Side-chain changes in a nanobody against a clostridial ABC transporter-related protein

The target was an ABC transporter-related protein from Clostridia, or possibly one domain of it. The site was a largely helical surface mixing hydrophobic and charged side chains.

Target sequence: MIEVVNVKKSFENRELFECKNLTFEKRGLYIVKGPNGCGKTTFLKMLFGKDKEYSGRIHNLFKKNIMLPQQPYFFKGSVEYNLALALSHERLKSAQEVLKMFGVPIKANINQLSAGQRQLVSFLRAFCIPSDVLFLDEPDSFLDKDVKEFVYKLIEDEAQKRCIIVVTHHQGAALKGNVIRFENGQIIKEGELYK

Starting nanobody: EVQLVESGGGVVQPGGSLRLSCAASGFALSNSFNYWYRQAAGIERELIASITSSGKTKYVDSVKGRFTISRDNSENTMYLQMNSLRAEDTGLYYCTALMAGGSDDPGLIKAYWGQGTLVTVSS

In silico complex, binder last:
């Protein structure tokens, strides 16, 4: 699990947000919502352990952590090459079946793909690696409706097996889970009252 | 146990029609993404039609306008209506289901295959 205790994050000497007490359980879906520029991506990086510049304590007990960043990196080469660098044979085959279903050419060079096609490839690369917690920064960016539907179904079902933390900038996202909201510089879990 | 069972294959003359069925058990087809593949002798399997969980369909160019994929949720069965059949449509036809979850192994996506049904178009 992840425990967040009395965390304050500042940028250029201005407080960006505060989180008094928040727990991410071993399994479950957590959806981080709030206005653009409120610090959702920064908070995700803090939970992952990539950003350590804050007061208070974040205690992340997960051994295997995987992140889909907002701007994923690709090696020069084919879609298949990029996936094979990260995935075992069985998982590579599964990812390729998904890509074939959505018309993504697996032998094409990665730079020949549309933004939505690249996003689906990067999502599958992160999703199909086994981990205890999966951090997803805007996984639905550039995806059309039918691809979004598949990605959301995968995320919701996978949250039964591991902790998944999703940042989204869309207020109408169809994902169903525990909502973590940025409100007036405070990070709170909806439906929980702490005194 | 998840199972997919194809039926409706057979011998037909060019220009004829067949309707393939794929009956699912152990899961609801409406909760999965489904497709038809075909395999002619000496050739790799090719995707020919797909249907998403919301019912959106896609076809390869060689069958577009002739083949129709559909799903009946009350019968938990997917169909492929094949019209204006040609000799090059001869092959073994497979139905599949692609679904998330179902195991304790994180990040695994499951693909299930039927055993196939043979379609022969001969003059």

Numbering runs sequentially along each chain, without an antibody scheme. At the start, the binder's CDR1 lay against target M101 and F150, CDR2 met E149, and CDR3 reached across R91, V98, F127, L154 and K161. All structures and binding effects described here came from computation rather than experiment. Each design was compared with the parent sequence, meaning the best one up to that point, and every change was in the binder.

1. With G107S, predicted affinity decreased sharply. The glycine backbone had hydrogen-bonded to target R91 and E158, whereas the serine variant could not be placed reliably. Glycine may have allowed a close approach or a backbone turn that a side chain would hinder.

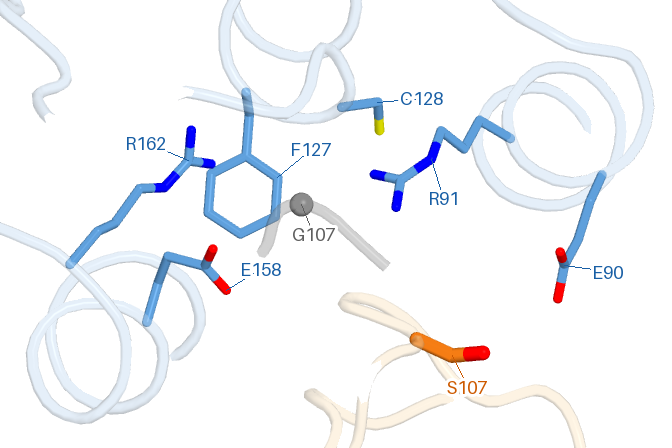
G107S laid onto the parent's pose near target R91 and E158, with the old side chain gray, the new one orange and target residues blue. Dashes in these pictures mark polar contacts in a single prediction; only those that persist from model to model count as bonds in the text.

2. I109N was predicted to be severely damaging. Isoleucine had nestled against target V98, F127, C128 and L154, and no dependable binding arrangement emerged with asparagine. A polar amide probably gained too little in this hydrophobic pocket to repay shedding its water.

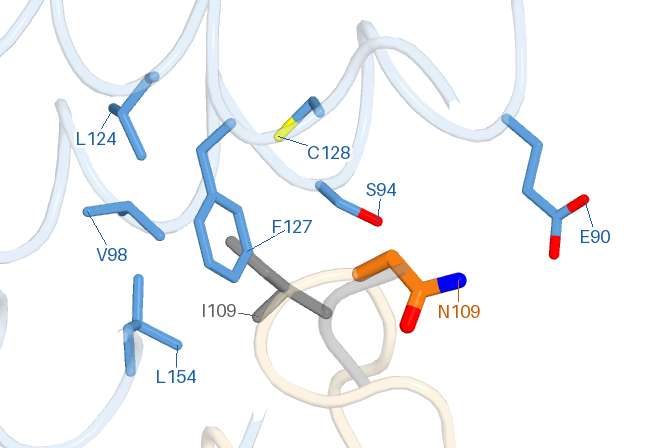
I109N superimposed on the parent's pose, with target V98, F127, C128 and L154.

3. The design with S53T and P106I outperformed the parent sequence in silico, and both changes were carried forward. Threonine kept serine's hydrogen bond to target E149. Isoleucine retained proline's contacts with target R91 and R162 and also reached K161, which gained a backbone hydrogen bond from binder D105. Packing along the lysine's hydrocarbon stem may have helped, although neither change was tested alone.

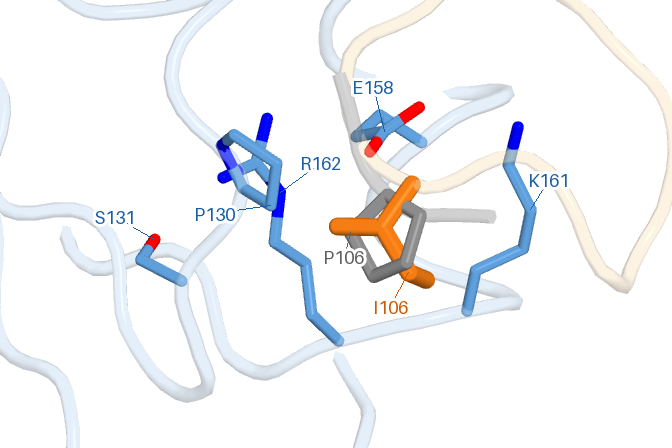
P106I beside target P130, K161 and R162.

4. Combining I106P with I109F was predicted to destabilize the complex greatly. Binder I106 had rested on target K161 and R162, and I109 on V98, F127 and L154, but the variant's position was too uncertain to assign contacts. The large ring may have fitted poorly alongside a loop stiffened by proline.

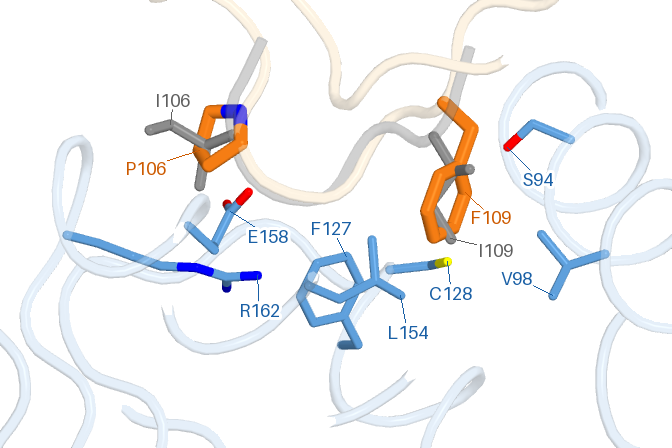
I109F and I106P with target V98, F127, L154 and R162.

5. The pairing of I106P and I109L underperformed in silico. Proline gave up target K161, leucine touched target C128 instead of V98, and CDR2 lost hydrogen bonds to target E149. This design differed from the previous one only at position 109, so its smaller setback suggested that leucine fitted better than phenylalanine.

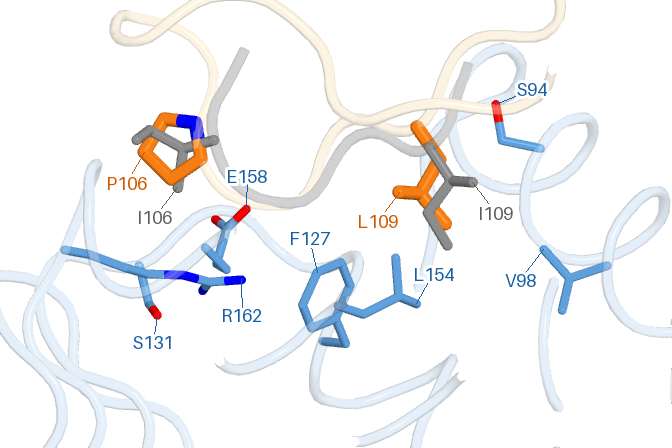
I109L and I106P with target V98, F127, L154 and R162.

6. Y35G increased predicted affinity and entered the parent sequence. Tyrosine had leaned on target M101, while glycine made no consistent contact, and binder T53 lost its hydrogen bond to target E149. These losses did not explain the gain, though removing the ring may have relieved crowding.

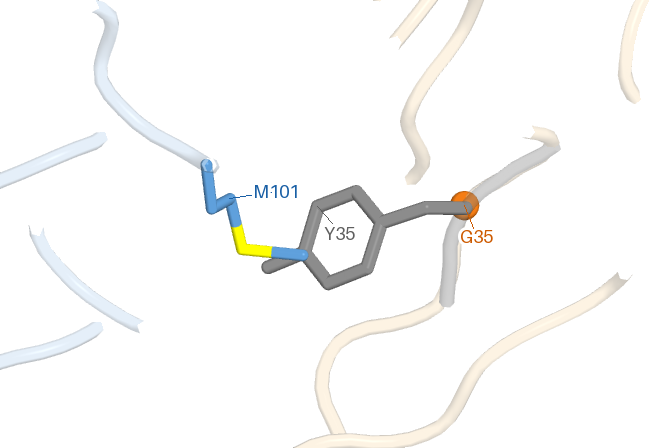
Y35G next to target M101.

7. Predicted affinity decreased with L108N and I109F together. Asparagine traded leucine's contact with target E90 for a hydrogen bond to S94. Phenylalanine touched more of the pocket, including target A95 and L124, but lost isoleucine's backbone hydrogen bond to S94. The ring may have displaced the loop, although either change could have been responsible.

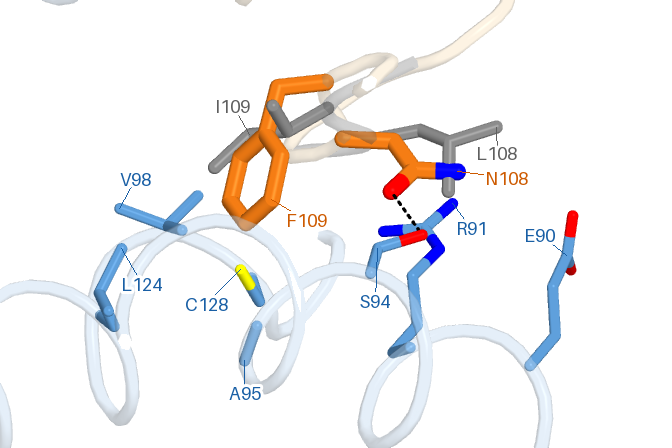
I109F and L108N among target R91, S94, A95 and L124.

8. The design carrying M99V and I109S underperformed by a wide margin in silico. Methionine had only grazed target L154, and valine found no lasting partner. Serine merely brushed target V98 and F150, and the binder shifted, its CDR2 hydrogen bonds moving from target E149 to D146. Emptying the hydrophobic pocket seemed the likelier cause, consistent with design 2.

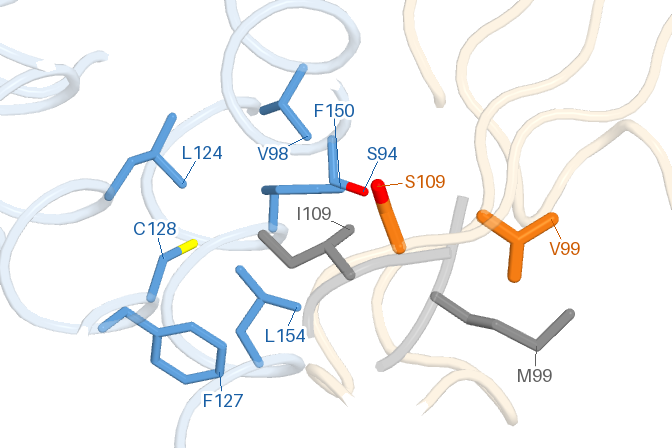
I109S and M99V with target V98, F127, F150 and L154.

9. F33I with A111P was predicted to be advantageous, and both were kept. Isoleucine preserved the ring's contacts with target M101 and F150 and added F102. Alanine had touched target E97, whereas proline only skimmed S94. Binder framework residue Y37 now lay against target E97 and hydrogen-bonded to it, and binder N31 reached target K153. These gains apparently outweighed the CDR2 contacts lost at target E149.

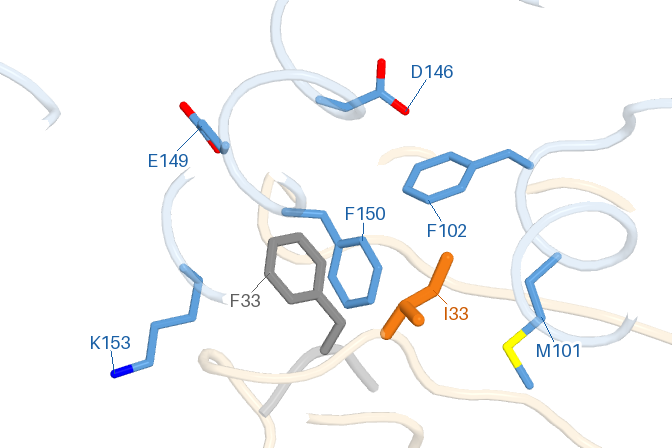
F33I facing target M101, F102 and F150.

10. The reversal I33F strongly decreased predicted affinity. Both side chains touched target M101, F102 and F150, but with phenylalanine, binder S50 lost its hold on M101 and binder Y37 its packing against target E97. This single change showed the value of I33, perhaps because a smaller side chain let its neighbors settle closer.

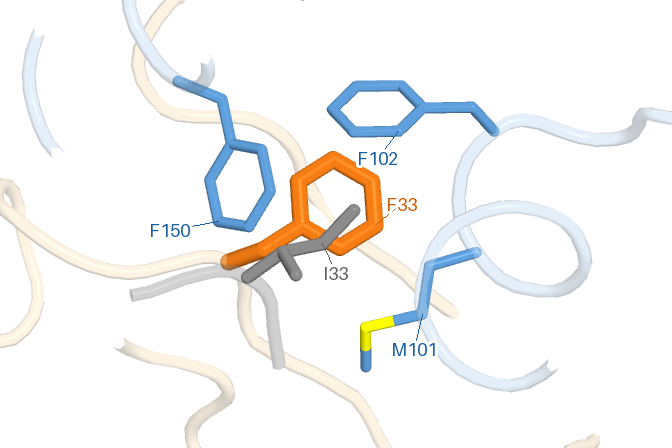
I33F facing target M101, F102 and F150.

11. K56R and P111A were predicted to be tolerated, without clear benefit, and were not retained. Arginine added a salt bridge to target D146, which lysine had simply touched, while alanine grazed target S94 as proline had. An exposed ion pair may add little in competition with water. The result also suggested that P111 had mattered less than I33 in design 9.

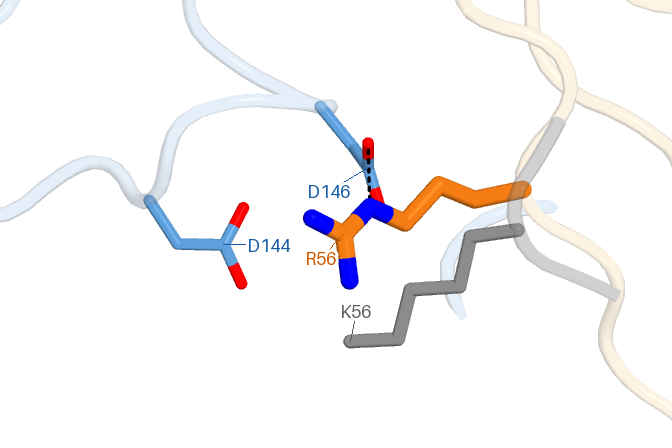
K56R near target D144 and D146.

12. G35M plus T53R was predicted to be highly destabilizing. Methionine pressed on target M101, which glycine had scarcely reached, and arginine exchanged threonine's faint contacts for packing against target K153. Binder Y37 lost its packing against target E97 and M101, and binder L47 left target K100. Bulk at position 35 may have propped the framework away, though arginine could also have contributed.

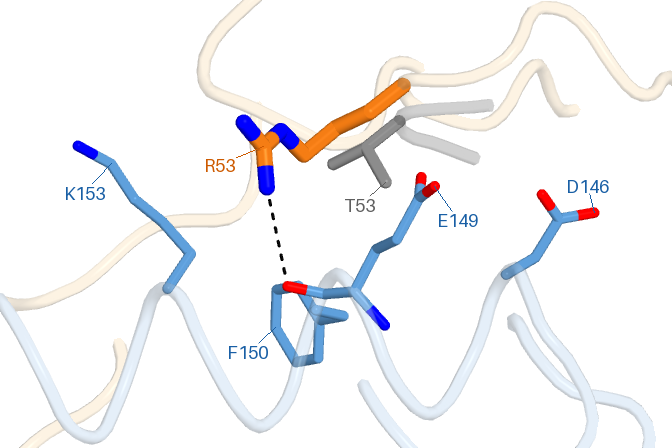
T53R with target D146, E149, F150 and K153.

13. S103R left predicted affinity essentially unchanged, so the parent sequence stood. Serine and arginine each made only glancing contact with target K161, suggesting that neither side chain contributed much.

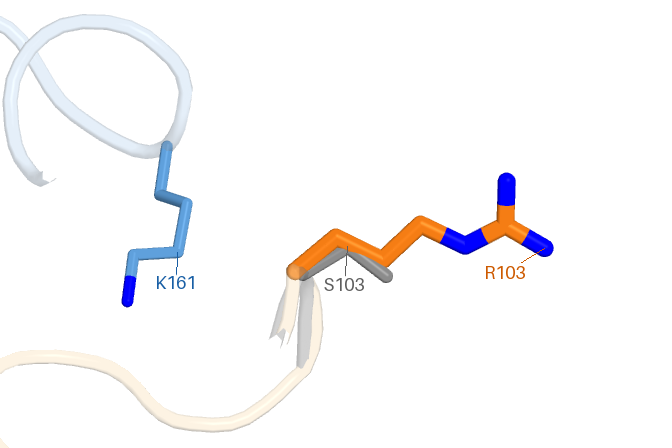
S103R beside target K161.

14. Together, S54R and I106D were predicted to be very damaging. Arginine kept serine's contact with target D146 but approached the positive K145. Aspartate lost isoleucine's packing against target P130 and K161 and sat near the negative E158. Repulsion between like charges was plausible at both positions, and their effects could not be separated.

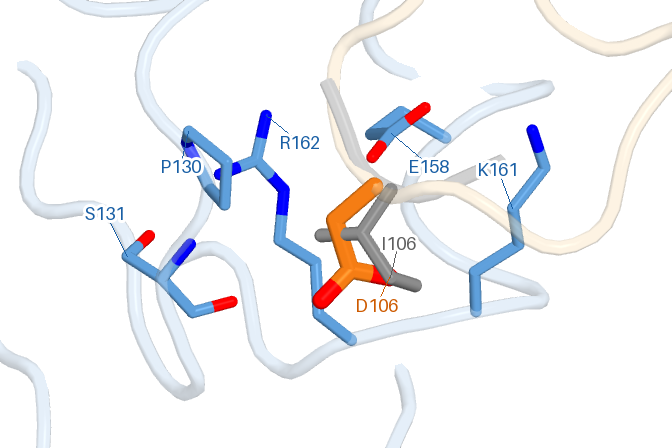
I106D among target P130, E158, K161 and R162.

15. The design with S50V and G101N underperformed in silico. Valine still touched target M101 but lacked the hydroxyl with which serine had bonded to its backbone. Asparagine met target D157 and lost glycine's backbone hydrogen bond to K161. Either missing bond could have contributed.

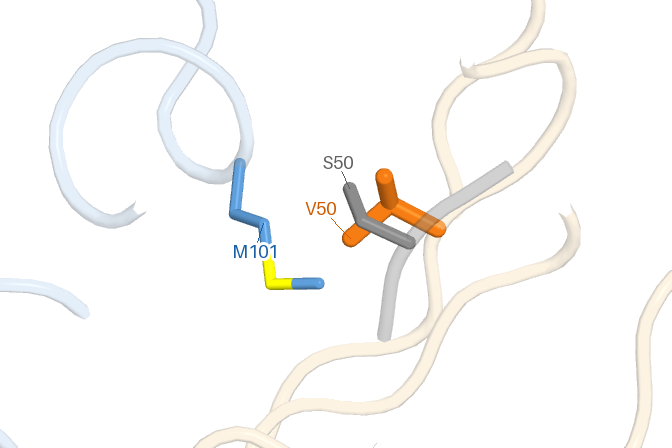
S50V against target M101.

16. Introducing G35Y and S103E was predicted to destabilize the complex. Glutamate formed a salt bridge with target R27 in place of serine's slight contact with K161. Tyrosine returned to target M101, but binder Y37 lost its contacts with both that residue and target E97. In light of design 6, the restored ring was the likelier burden.

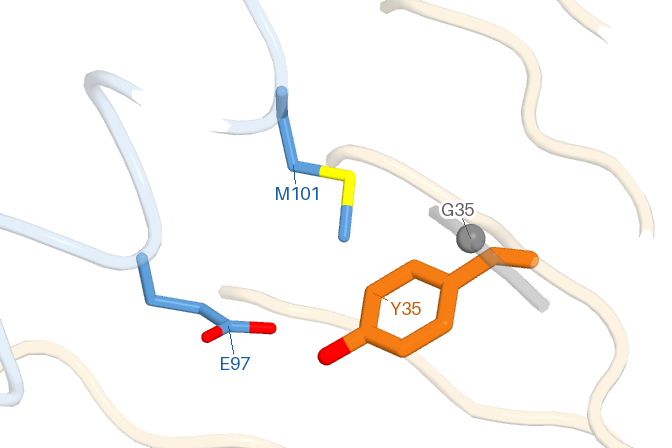
G35Y with target E97 and M101.

17. G35L alone caused a large decrease in predicted affinity. Leucine made fuller contact with target M101 than glycine had, yet binder Y37 and L47 lost the same packing as in design 12. Like tyrosine and methionine here, it seemed to gain a local contact at the expense of the framework's fit.

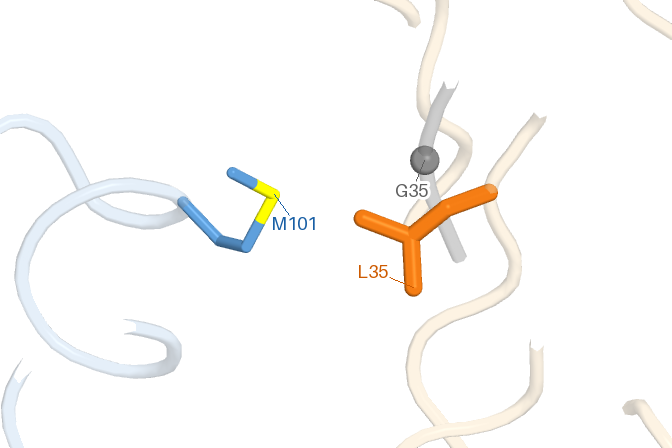
G35L next to target M101.

Design 9 ranked best overall and far outperformed the start in silico. It carried F33I, Y35G, S53T, P106I and A111P, and its interface was predicted with confidence.

Final sequence: EVQLVESGGGVVQPGGSLRLSCAASGFALSNSINGWYRQAAGIERELIASITTSGKTKYVDSVKGRFTISRDNSENTMYLQMNSLRAEDTGLYYCTALMAGGSDDIGLIKPYWGQGTLVTVSS

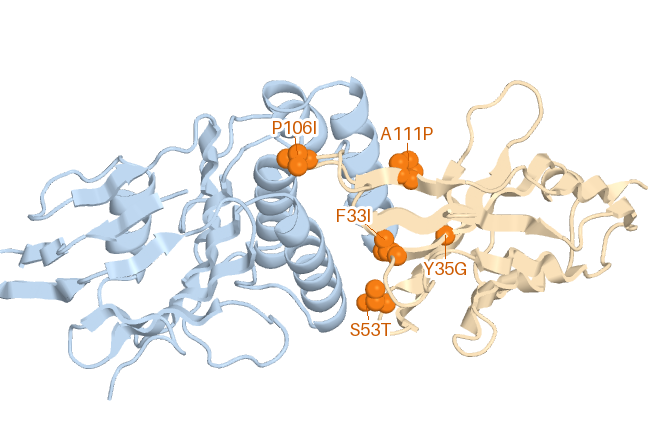
The whole final complex, with the target pale blue, the binder pale orange and side chains that differ from the start as orange spheres.

The predictions favored a binder that met this target's hydrophobic surfaces with medium-sized aliphatic side chains. Binder I109 filled the pocket of target V98, F127, C128 and L154, and binder I33 covered target M101, F102 and F150. Binder I106, supported only by paired changes, lay along target P130, K161 and R162. Glycine was preferred at binder position 107, where the backbone bonded to target R91 and E158, and at 35, where it apparently left room for binder Y37 and L47 to reach the target. The hydroxyl of binder S50 also looked worth keeping, whereas positions 56, 103 and 111 allowed some variation.

The predictions disfavored polar residues at binder position 109, phenylalanine at 33 and probably at 109, bulk at 35, and designs that brought like charges together. Added salt bridges brought no evident gain, and a new contact seemed useful only when the surrounding interface stayed closely seated.